Researcher: The target is an NTR domain-containing protein from Dreissena polymorpha, or possibly one domain of it: MKAFVFSVLFVSVLGRCECCTCVVRPILVQGCASDFIIKTKVKSELRDPADPEDFNGFYYKINKPSYSNIYKFNYLSDVSSANKARVYTSGSTAACGVYLEEGKTYILSGSVNKEKQRMETNSCSSWVEETSQISPESQQLLMQFQQETVECPQEN

The starting design is a 65-residue minibinder: MEFIEINIYLKEDENGDYYLEIIAEYYKDGKLEKESQDLPVRPGEDLEKAAKFLLKDHIREIERQ

This is the structural model for those sequences.
């Protein structure tokens, strides 16, 4: 009975809640490793990618980051004008996608995908904090990033 | 690489949202290059500081090429 053995071998025992494994790191380290740290209001629920093969192409609409809402932004020119109003992530928390609530304002960090010209975030390495509940430690770090006085750990 | 001209403009998009646009012209490998970038701005933001941020960022990114 080849079909039964085949089916048993391909049945995943992994649930969605077991798939995204992260190393817990301080927000200083997360911010230092990020390309951007912004404050932004989320304007939509998570939307499907235009290209169904773009597994990281799910996105939220956001307020465009303006000068006073940017704490750090490397590769700003690598984000297209249209994509300044979006943040991209994976479609599920099992794939390290970020859950954001429409109408809320967040501190949000992540990476710039230069090839796709967009801001990307994930639940493992990104700073995600709702501004109504922001900690004093986070507030101090935001000022240090904005003033470029932050001391980031060296690698190498 | 040799910079020829850098300009910063305050513009309004079709939705009435303001932004700064920076445009740099420079020679690289004997070719004239022109690169632009924009930065959204809101009413009441300090335009001088926003323009300085954009200029610093744009030059830094061009020099990294």
């Amino acid at each position: 009975m080849k079909a039964f053995v085949f089916s048993v071998l391909f049945v995943s025992v992994l649930g969605r809640c077991e798939c995204c494994t992260c190393v817990v790191r301080p927000i200083l380290v997360q911010g230092c490793a990020s390309d951007f740290i912004i404050k932004t209001k989320v304007k939509s629920e998570l939307r499907d990618p235009a290209d169904p093969e773009d597994f990281n192409g799910f996105y939220y609409k956001i307020n465009k980051p303006s000068y006073s809402n940017i704490y750090k932004f490397n590769y700003l020119s690598d984000v297209s004008s249209a994509n300044k109003a979006r943040v991209y992530t994976s479609g599920s928390t099992a794939a390290c996608g970020v859950y954001l609530e429409e109408g809320k304002t967040y501190i949000l960090s992540g990476s710039v995908n230069k090839e796709k010209q967009r801001m990307e975030t994930n639940s493992c390495s990104s700073w995600v904090e709702e501004t109504s509940q922001i900690s004093p430690e986070s507030q101090q770090l935001l000022m240090q990033f904005q003033q470029e006085t932050v001391e980031c750990p060296q690698e190498n | 690489m040799e910079f020829i001209e850098i300009n910063i403009y305050l513009k309004e998009d079709e939705n009435g949202d303001y932004y700064l646009e920076i445009i740099a012209e420079y020679y690289k490998d004997g070719k004239l290059e022109k690169e632009s970038q924009d930065l959204p701005v809101r009413p009441g933001e300090d335009l001088e500081k926003a323009a300085k941020f954009l200029l610093k960022d744009h030059i830094r990114e061009i020099e990294r090429q």

Where do they meet?

Modeller: The target offers a loop from Asn63 to Ile70, a stretch from Phe73 to Asp78 that runs into a helix, and outlying charges at Lys84 and Glu148. The binder faces these mainly with its third strand, the following loop and its helix. All structures and binding effects here are computed predictions, not measurements. Each mutant is built on the current lead, the best design so far, and compared with it.

Researcher: Binder Leu39, on the third strand, only grazes target Tyr67, Ile70 and Leu76. Does L39A leave affinity intact?

Modeller: No, predicted affinity drops sharply, and no reliable bound arrangement emerges. Such light contacts hardly explain that. Leucine may fill space that supports the binder's own face, which alanine would leave empty.

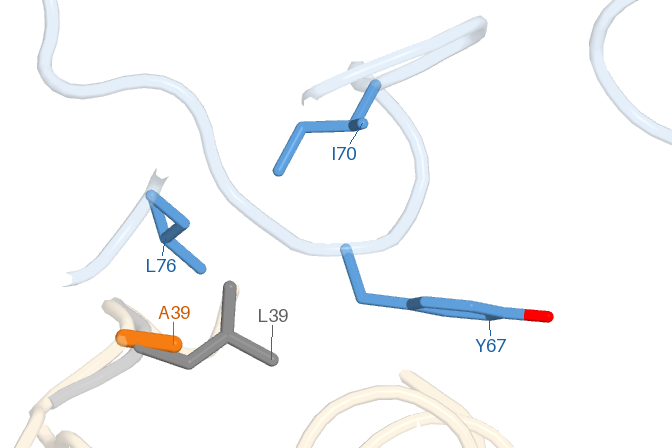
L39A is overlaid on the earlier pose near Tyr67, Ile70 and Leu76, with the old side chain gray, the new one orange and target residues blue. Only one of the repeated predictions is pictured each time, with dashes for its possible hydrogen bonds; the text counts only contacts that most of the models share.

Researcher: In the binder's loop, Glu45 hydrogen-bonds to target Ser66 and Ser68, while its helical Phe53 packs against Tyr67 and Ile70. Is the E45P, F53N mutant a stronger binder or a weaker one?

Modeller: A weaker one, by prediction, with an uncertain placement. Proline cannot make glutamate's hydrogen bonds and asparagine lacks the aromatic surface, so either could be responsible.

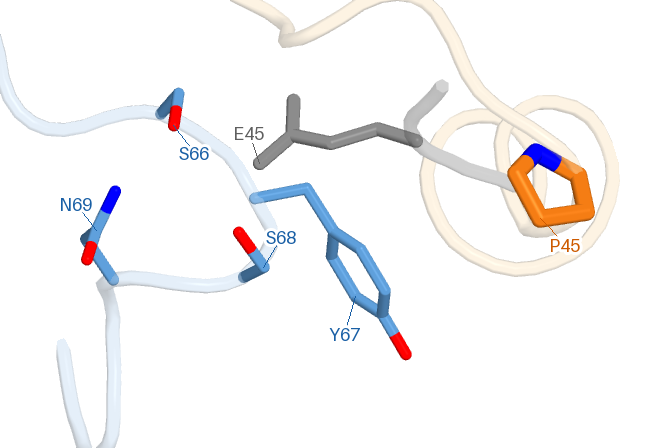
E45P is overlaid on the earlier pose beside target Ser66, Tyr67, Ser68 and Asn69.

Researcher: Ala50, in the binder's helix, rests against target Tyr67. If the current lead acquires A50I, which way would binding move?

Modeller: Steeply downward, the prediction says, with no convincing docked structure. The tyrosine probably lies too close to leave room for a branched side chain.

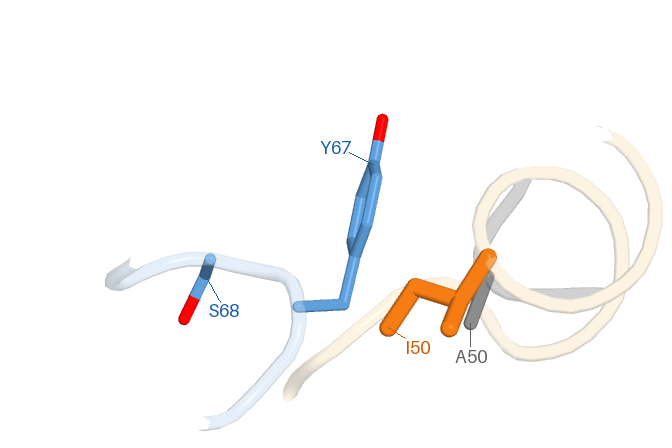
A50I is overlaid on the earlier pose beside target Tyr67 and Ser68.

Researcher: Binder Leu39 and Ala50 both border target Tyr67. With L39D and A50V, does the mutant hold on as well as before?

Modeller: No, it is predicted to hold on far less well, and its position is unresolved. Aspartate would put charge in nonpolar surroundings and valine could crowd the ring, but their effects cannot be separated.

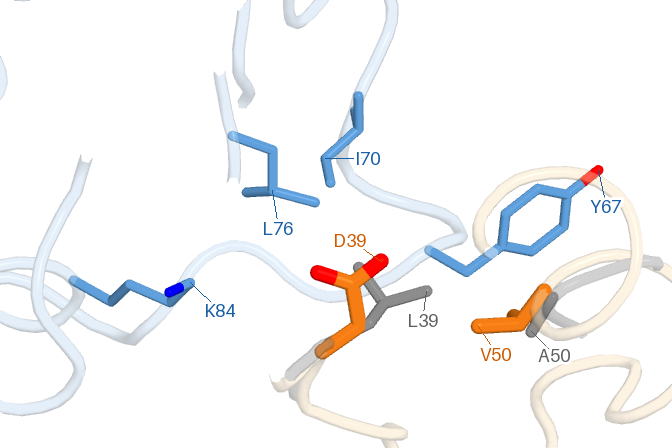
L39D and A50V are overlaid on the earlier pose with target Tyr67, Ile70, Leu76 and Lys84.

Researcher: Binder Asp38 hydrogen-bonds to target Ser81 and forms a salt bridge with Lys84. Describe the change from D38N together with F53E, at the ring covering target Tyr67 and Ile70.

Modeller: Predicted affinity falls a long way, leaving no trustworthy complex. One replacement removes the charge that pairs with lysine, and the other brings charge to a hydrophobic patch. Both are plausible causes.

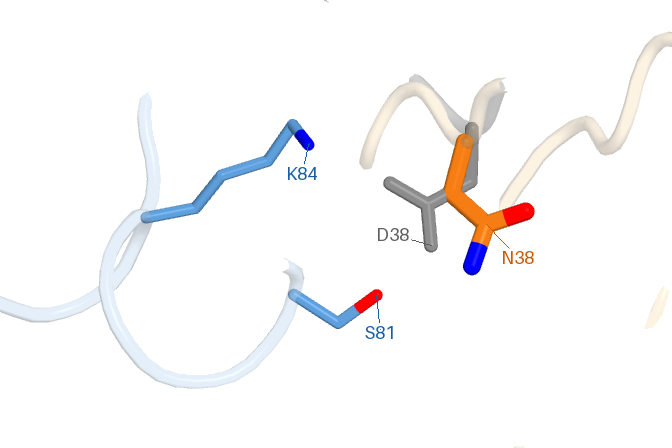
D38N is overlaid on the earlier pose near target Ser81 and Lys84.

Researcher: Binder Val41 just brushes target Ser66, as Leu39 does Tyr67, Ile70 and Leu76. Would L39A with V41G make binding worse or better?

Modeller: Much worse in the model, which cannot place the binder with confidence. L39A already does this alone, so we learn little about the glycine.

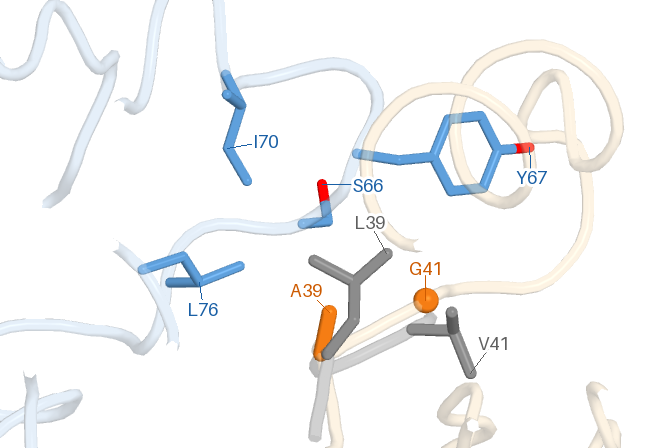
L39A and V41G are shown with target Ser66, Tyr67, Ile70 and Leu76.

Researcher: Binder Arg42 lies against target Ser66. Binder Glu61 hydrogen-bonds to Ser77 and the backbone of Tyr75 and Leu76, close to the like charge of Asp78. Do R42Q and E61T leave affinity intact?

Modeller: Yes, predicted affinity is about the same, so the current lead stays. Gln42 still meets target Ser66, while Thr61 only packs against Ser77. The binder's strand gains hydrogen bonds to the backbone of Tyr67 and Ser77, which, with less charge repulsion, may offset the lost bonds.

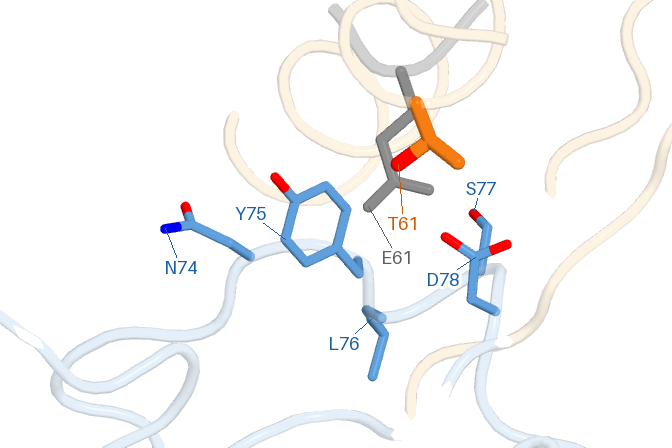
E61T is shown beside the target stretch from Asn74 to Asp78.

Researcher: On the binder's third strand, Glu35 has no lasting target contact, and Gln37 packs against target Leu76 and Ser77. Is the E35K, Q37E mutant stronger or weaker?

Modeller: Much stronger, as predicted, and it becomes the current lead. The local contacts do not explain why: Glu37 packs as glutamine did, and Lys35 finds no steady partner. Elsewhere, binder Asp17 gains a salt bridge with target Lys64, and Glu61 no longer sits close to Asp78. A small shift in docking may be involved.

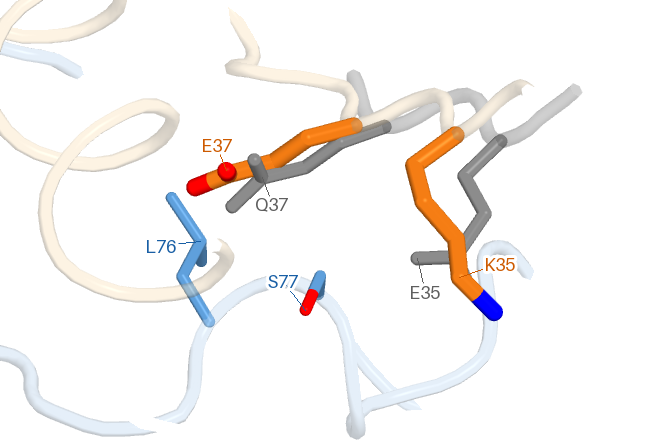
Q37E and E35K are shown near target Leu76 and Ser77.

Researcher: Binder Glu37 now lies on target Leu76 and Ser77, and Pro40 on Lys64, Pro65 and Lys84. Which way would binding move with E37V and P40L?

Modeller: Upward, by prediction, and both are carried forward. Val37 keeps the same partners, Leu40 meets target Lys64 and Ser66, and binder Leu39 settles against Ser66 and Tyr67. Valine suits a strand and a leucine neighbour, while removing proline frees a backbone NH. Either may help, even though the salt bridges from binder Asp13 and Asp17 to target Lys64 disappear.

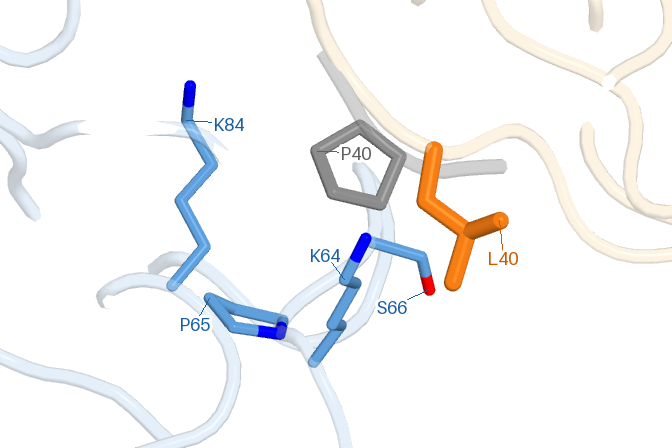
P40L is shown with target Lys64, Pro65, Ser66 and Lys84.

Researcher: Binder Lys35 skims target Ser77 and Asp78, and Leu54 skims Leu76. With K35T and L54I, does the mutant hold on as well?

Modeller: No, its predicted hold is far weaker. Neither new residue keeps a steady target contact, and binder Leu39 leaves Ser66. Those losses seem too small to explain it; isoleucine's branching might disturb the binder's helix packing.

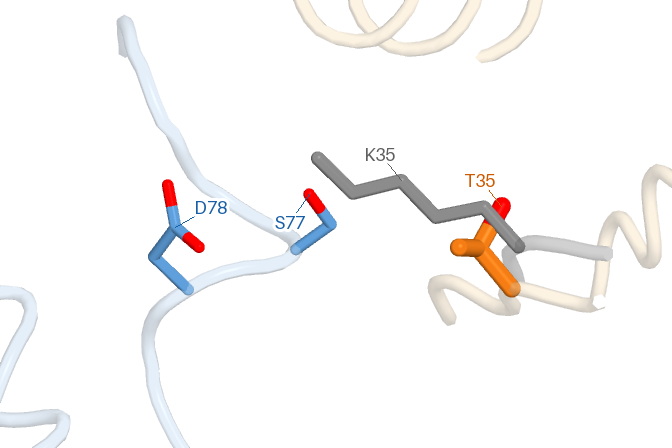
K35T is shown near target Ser77 and Asp78.

Researcher: Binder Glu45 hydrogen-bonds to target Ser66 and to both the side chain and backbone of Ser68. Describe the effect of E45D.

Modeller: Predicted affinity falls heavily. Asp45 retains just a hydrogen bond to Ser68. The charge is unchanged, so reach is the likely issue: one methylene shorter, the side chain no longer spans both serines.

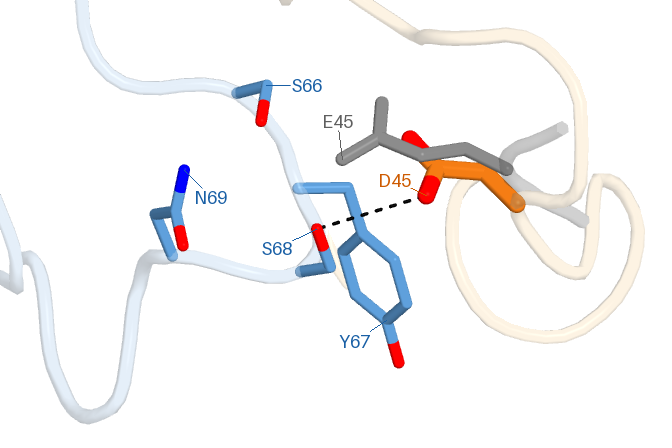
E45D is shown with target Ser66, Tyr67, Ser68 and Asn69.

Researcher: Binder Glu61 packs against target Tyr75 and hydrogen-bonds to its backbone. Would E61D make binding worse or better?

Modeller: Better, in the prediction, and this is now the current lead. Asp61 keeps both interactions and adds packing with target Asn74, while binder Arg64 comes against Tyr75. The shorter side chain probably lets this end of the helix nestle closer.

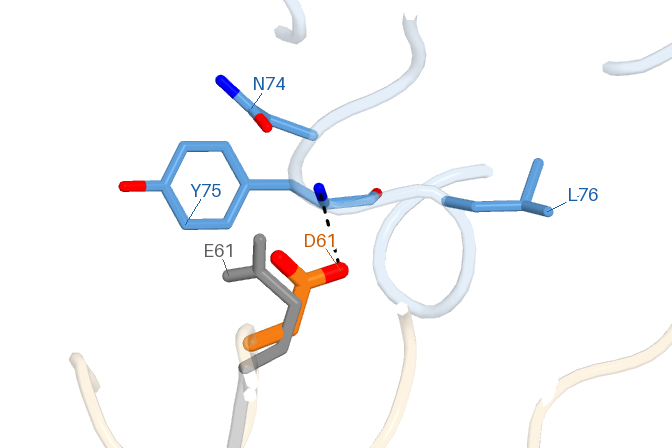
E61D is shown with target Asn74, Tyr75 and Leu76.

Researcher: Binder Leu40 contacts target Lys64 and Ser66 and shares a backbone hydrogen bond with Tyr67, which binder Asp46 touches only lightly. Do L40Y and D46L leave affinity intact?

Modeller: No, predicted affinity drops greatly, and the docking becomes unreliable. Tyrosine may be too bulky beside the target loop, or the binder may need Asp46, since aspartate just before a helix often caps it.

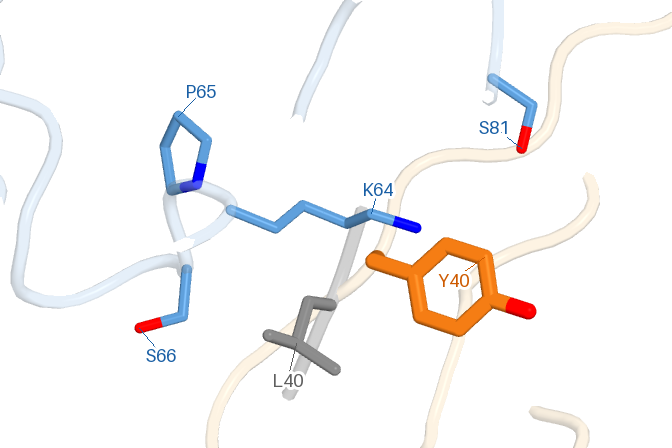
L40Y is overlaid on the earlier pose with target Lys64, Pro65, Ser66 and Ser81.

Researcher: In the current lead, Lys35 lies on target Ser77 and pairs with Asp78. Binder Arg42 packs against Ser66 and hydrogen-bonds to the Lys64 backbone. Is the K35L, R42Y mutant stronger or weaker?

Modeller: Far weaker, as modelled. Leu35 and Tyr42 keep the serine packing, but the salt bridge and hydrogen bond go, and binder Leu40 slips off Ser66. The polar losses may matter, or the ring may fit the loop poorly.

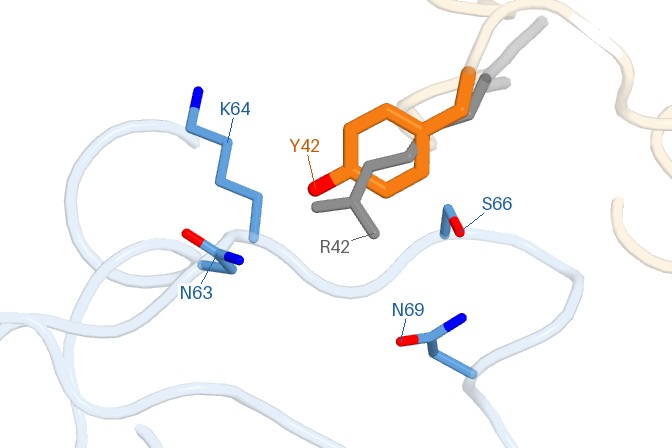
R42Y is shown with target Asn63, Lys64, Ser66 and Asn69.

Researcher: Binder Leu54 is at the fringe of target Leu76, and Lys56 forms a salt bridge with Glu148. Where would L54N with K56E take binding?

Modeller: Far downward, most likely, as no dependable complex is predicted. Glu56 would face a like charge, and Asn54 could weaken the binder's hydrophobic interior.

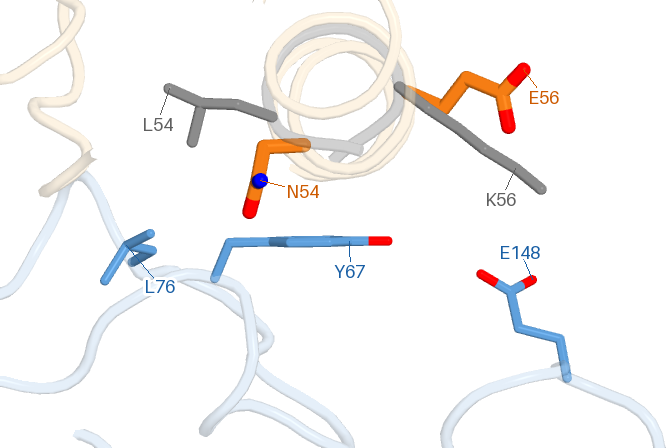
L54N and K56E are overlaid on the earlier pose with target Tyr67, Leu76 and Glu148.

Researcher: Binder Leu39 now packs against target Ser66 and Tyr67, while Asp57 hardly reaches Phe73 and Leu76. With L39N and D57Y, does the mutant hold on as well?

Modeller: Yes, about as well by prediction, and neither is kept. Asn39 makes only glancing contacts, but Tyr57 packs against target Lys72 and Phe73 and hydrogen-bonds to the Phe73 backbone. A gain there may balance a loss at 39, or asparagine, uncharged and near leucine's size, may simply be tolerated.

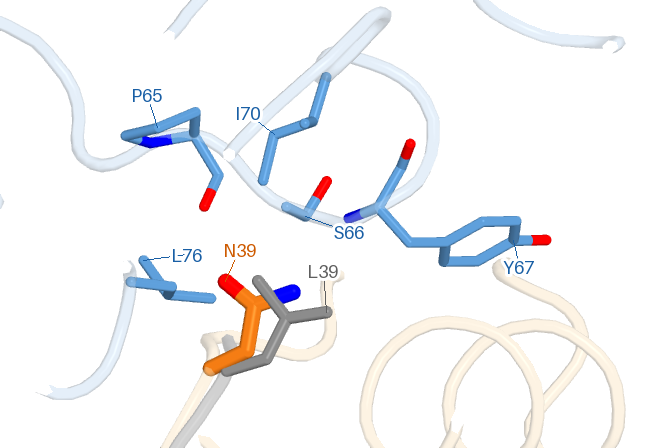
L39N is shown with target Pro65, Ser66, Tyr67, Ile70 and Leu76.

Researcher: Binder Lys35 pairs with target Asp78, and Asp61 engages Asn74 and Tyr75. Describe the effect of K35M with D61A.

Modeller: Predicted affinity holds roughly steady, so the current lead remains. Met35 has no lasting contact, and Ala61 only brushes target Ser77. Binder Asp38 gains a hydrogen bond to Ser81, and Glu45 one to the Tyr67 backbone, perhaps compensating. Neither Lys35 nor Asp61 appears indispensable.

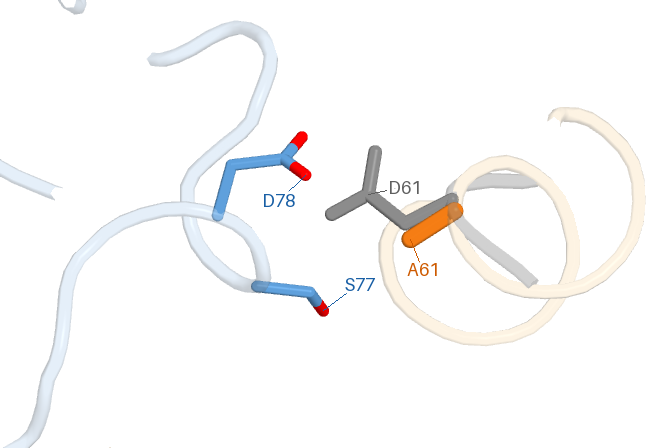
D61A is shown near target Ser77 and Asp78, with the old binder overlaid on the new pose.

Researcher: Binder Leu39 sits against target Ser66 and Tyr67, and Arg60 forms a salt bridge with Glu148. Would L39P with R60Y make binding worse or better?

Modeller: Much worse, computationally, with no credible binding position. Proline could distort the strand, and tyrosine gives up the charge pair; the blame cannot be assigned to just one.

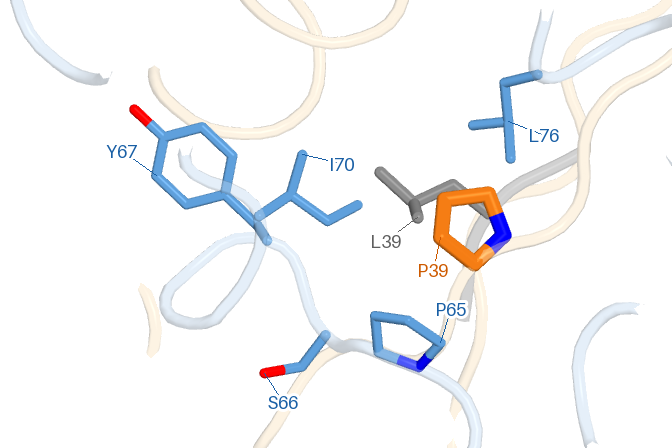
L39P is shown with target Pro65, Ser66, Tyr67, Ile70 and Leu76.

Researcher: Which design comes out best overall?

Modeller: The one carrying E35K, Q37V, P40L and E61D. It is predicted to bind far better than the start, with a confidently modelled interface: MEFIEINIYLKEDENGDYYLEIIAEYYKDGKLEKKSVDLLVRPGEDLEKAAKFLLKDHIRDIERQ

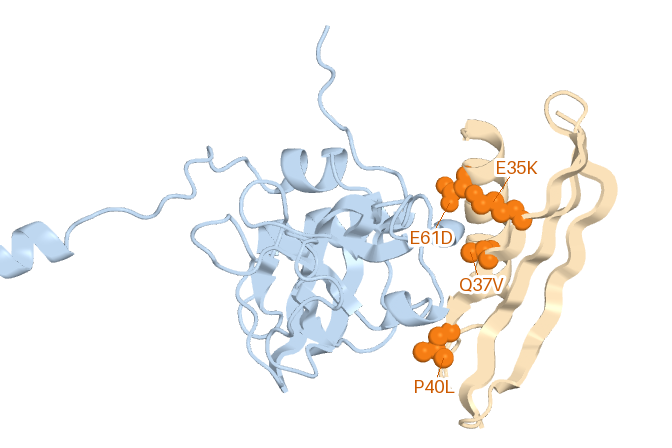
The final complex has the target in pale blue and the binder in pale orange, with side chains that differ from the start as orange spheres.

Researcher: What does this target want from a binder?

Modeller: The predictions favor a close fit around target Tyr67, formed by binder Leu39, Lys49, a small Ala50 and an aromatic Phe53. They favor a full-length glutamate at 45 to span target Ser66 and Ser68. Along the strand, the best design has Val37 against target Leu76 and Ser77, and Leu40 with a backbone hydrogen bond to Tyr67, though those two replacements are only seen together.

At the edges, it matches charges: binder Asp38 with target Lys84, Lys56 and Arg60 with Glu148, and, less essentially, Lys35 with Asp78. Aspartate is favored over glutamate at 61, beside target Asn74 and Tyr75.

The clearest things to avoid are alanine at 39, isoleucine at 50 and aspartate at 45. Paired replacements also suggest caution with charge or proline at 39, polar residues at 53, large rings at 40 or 42, changes to Leu54, and loss of the positive charges facing target Glu148.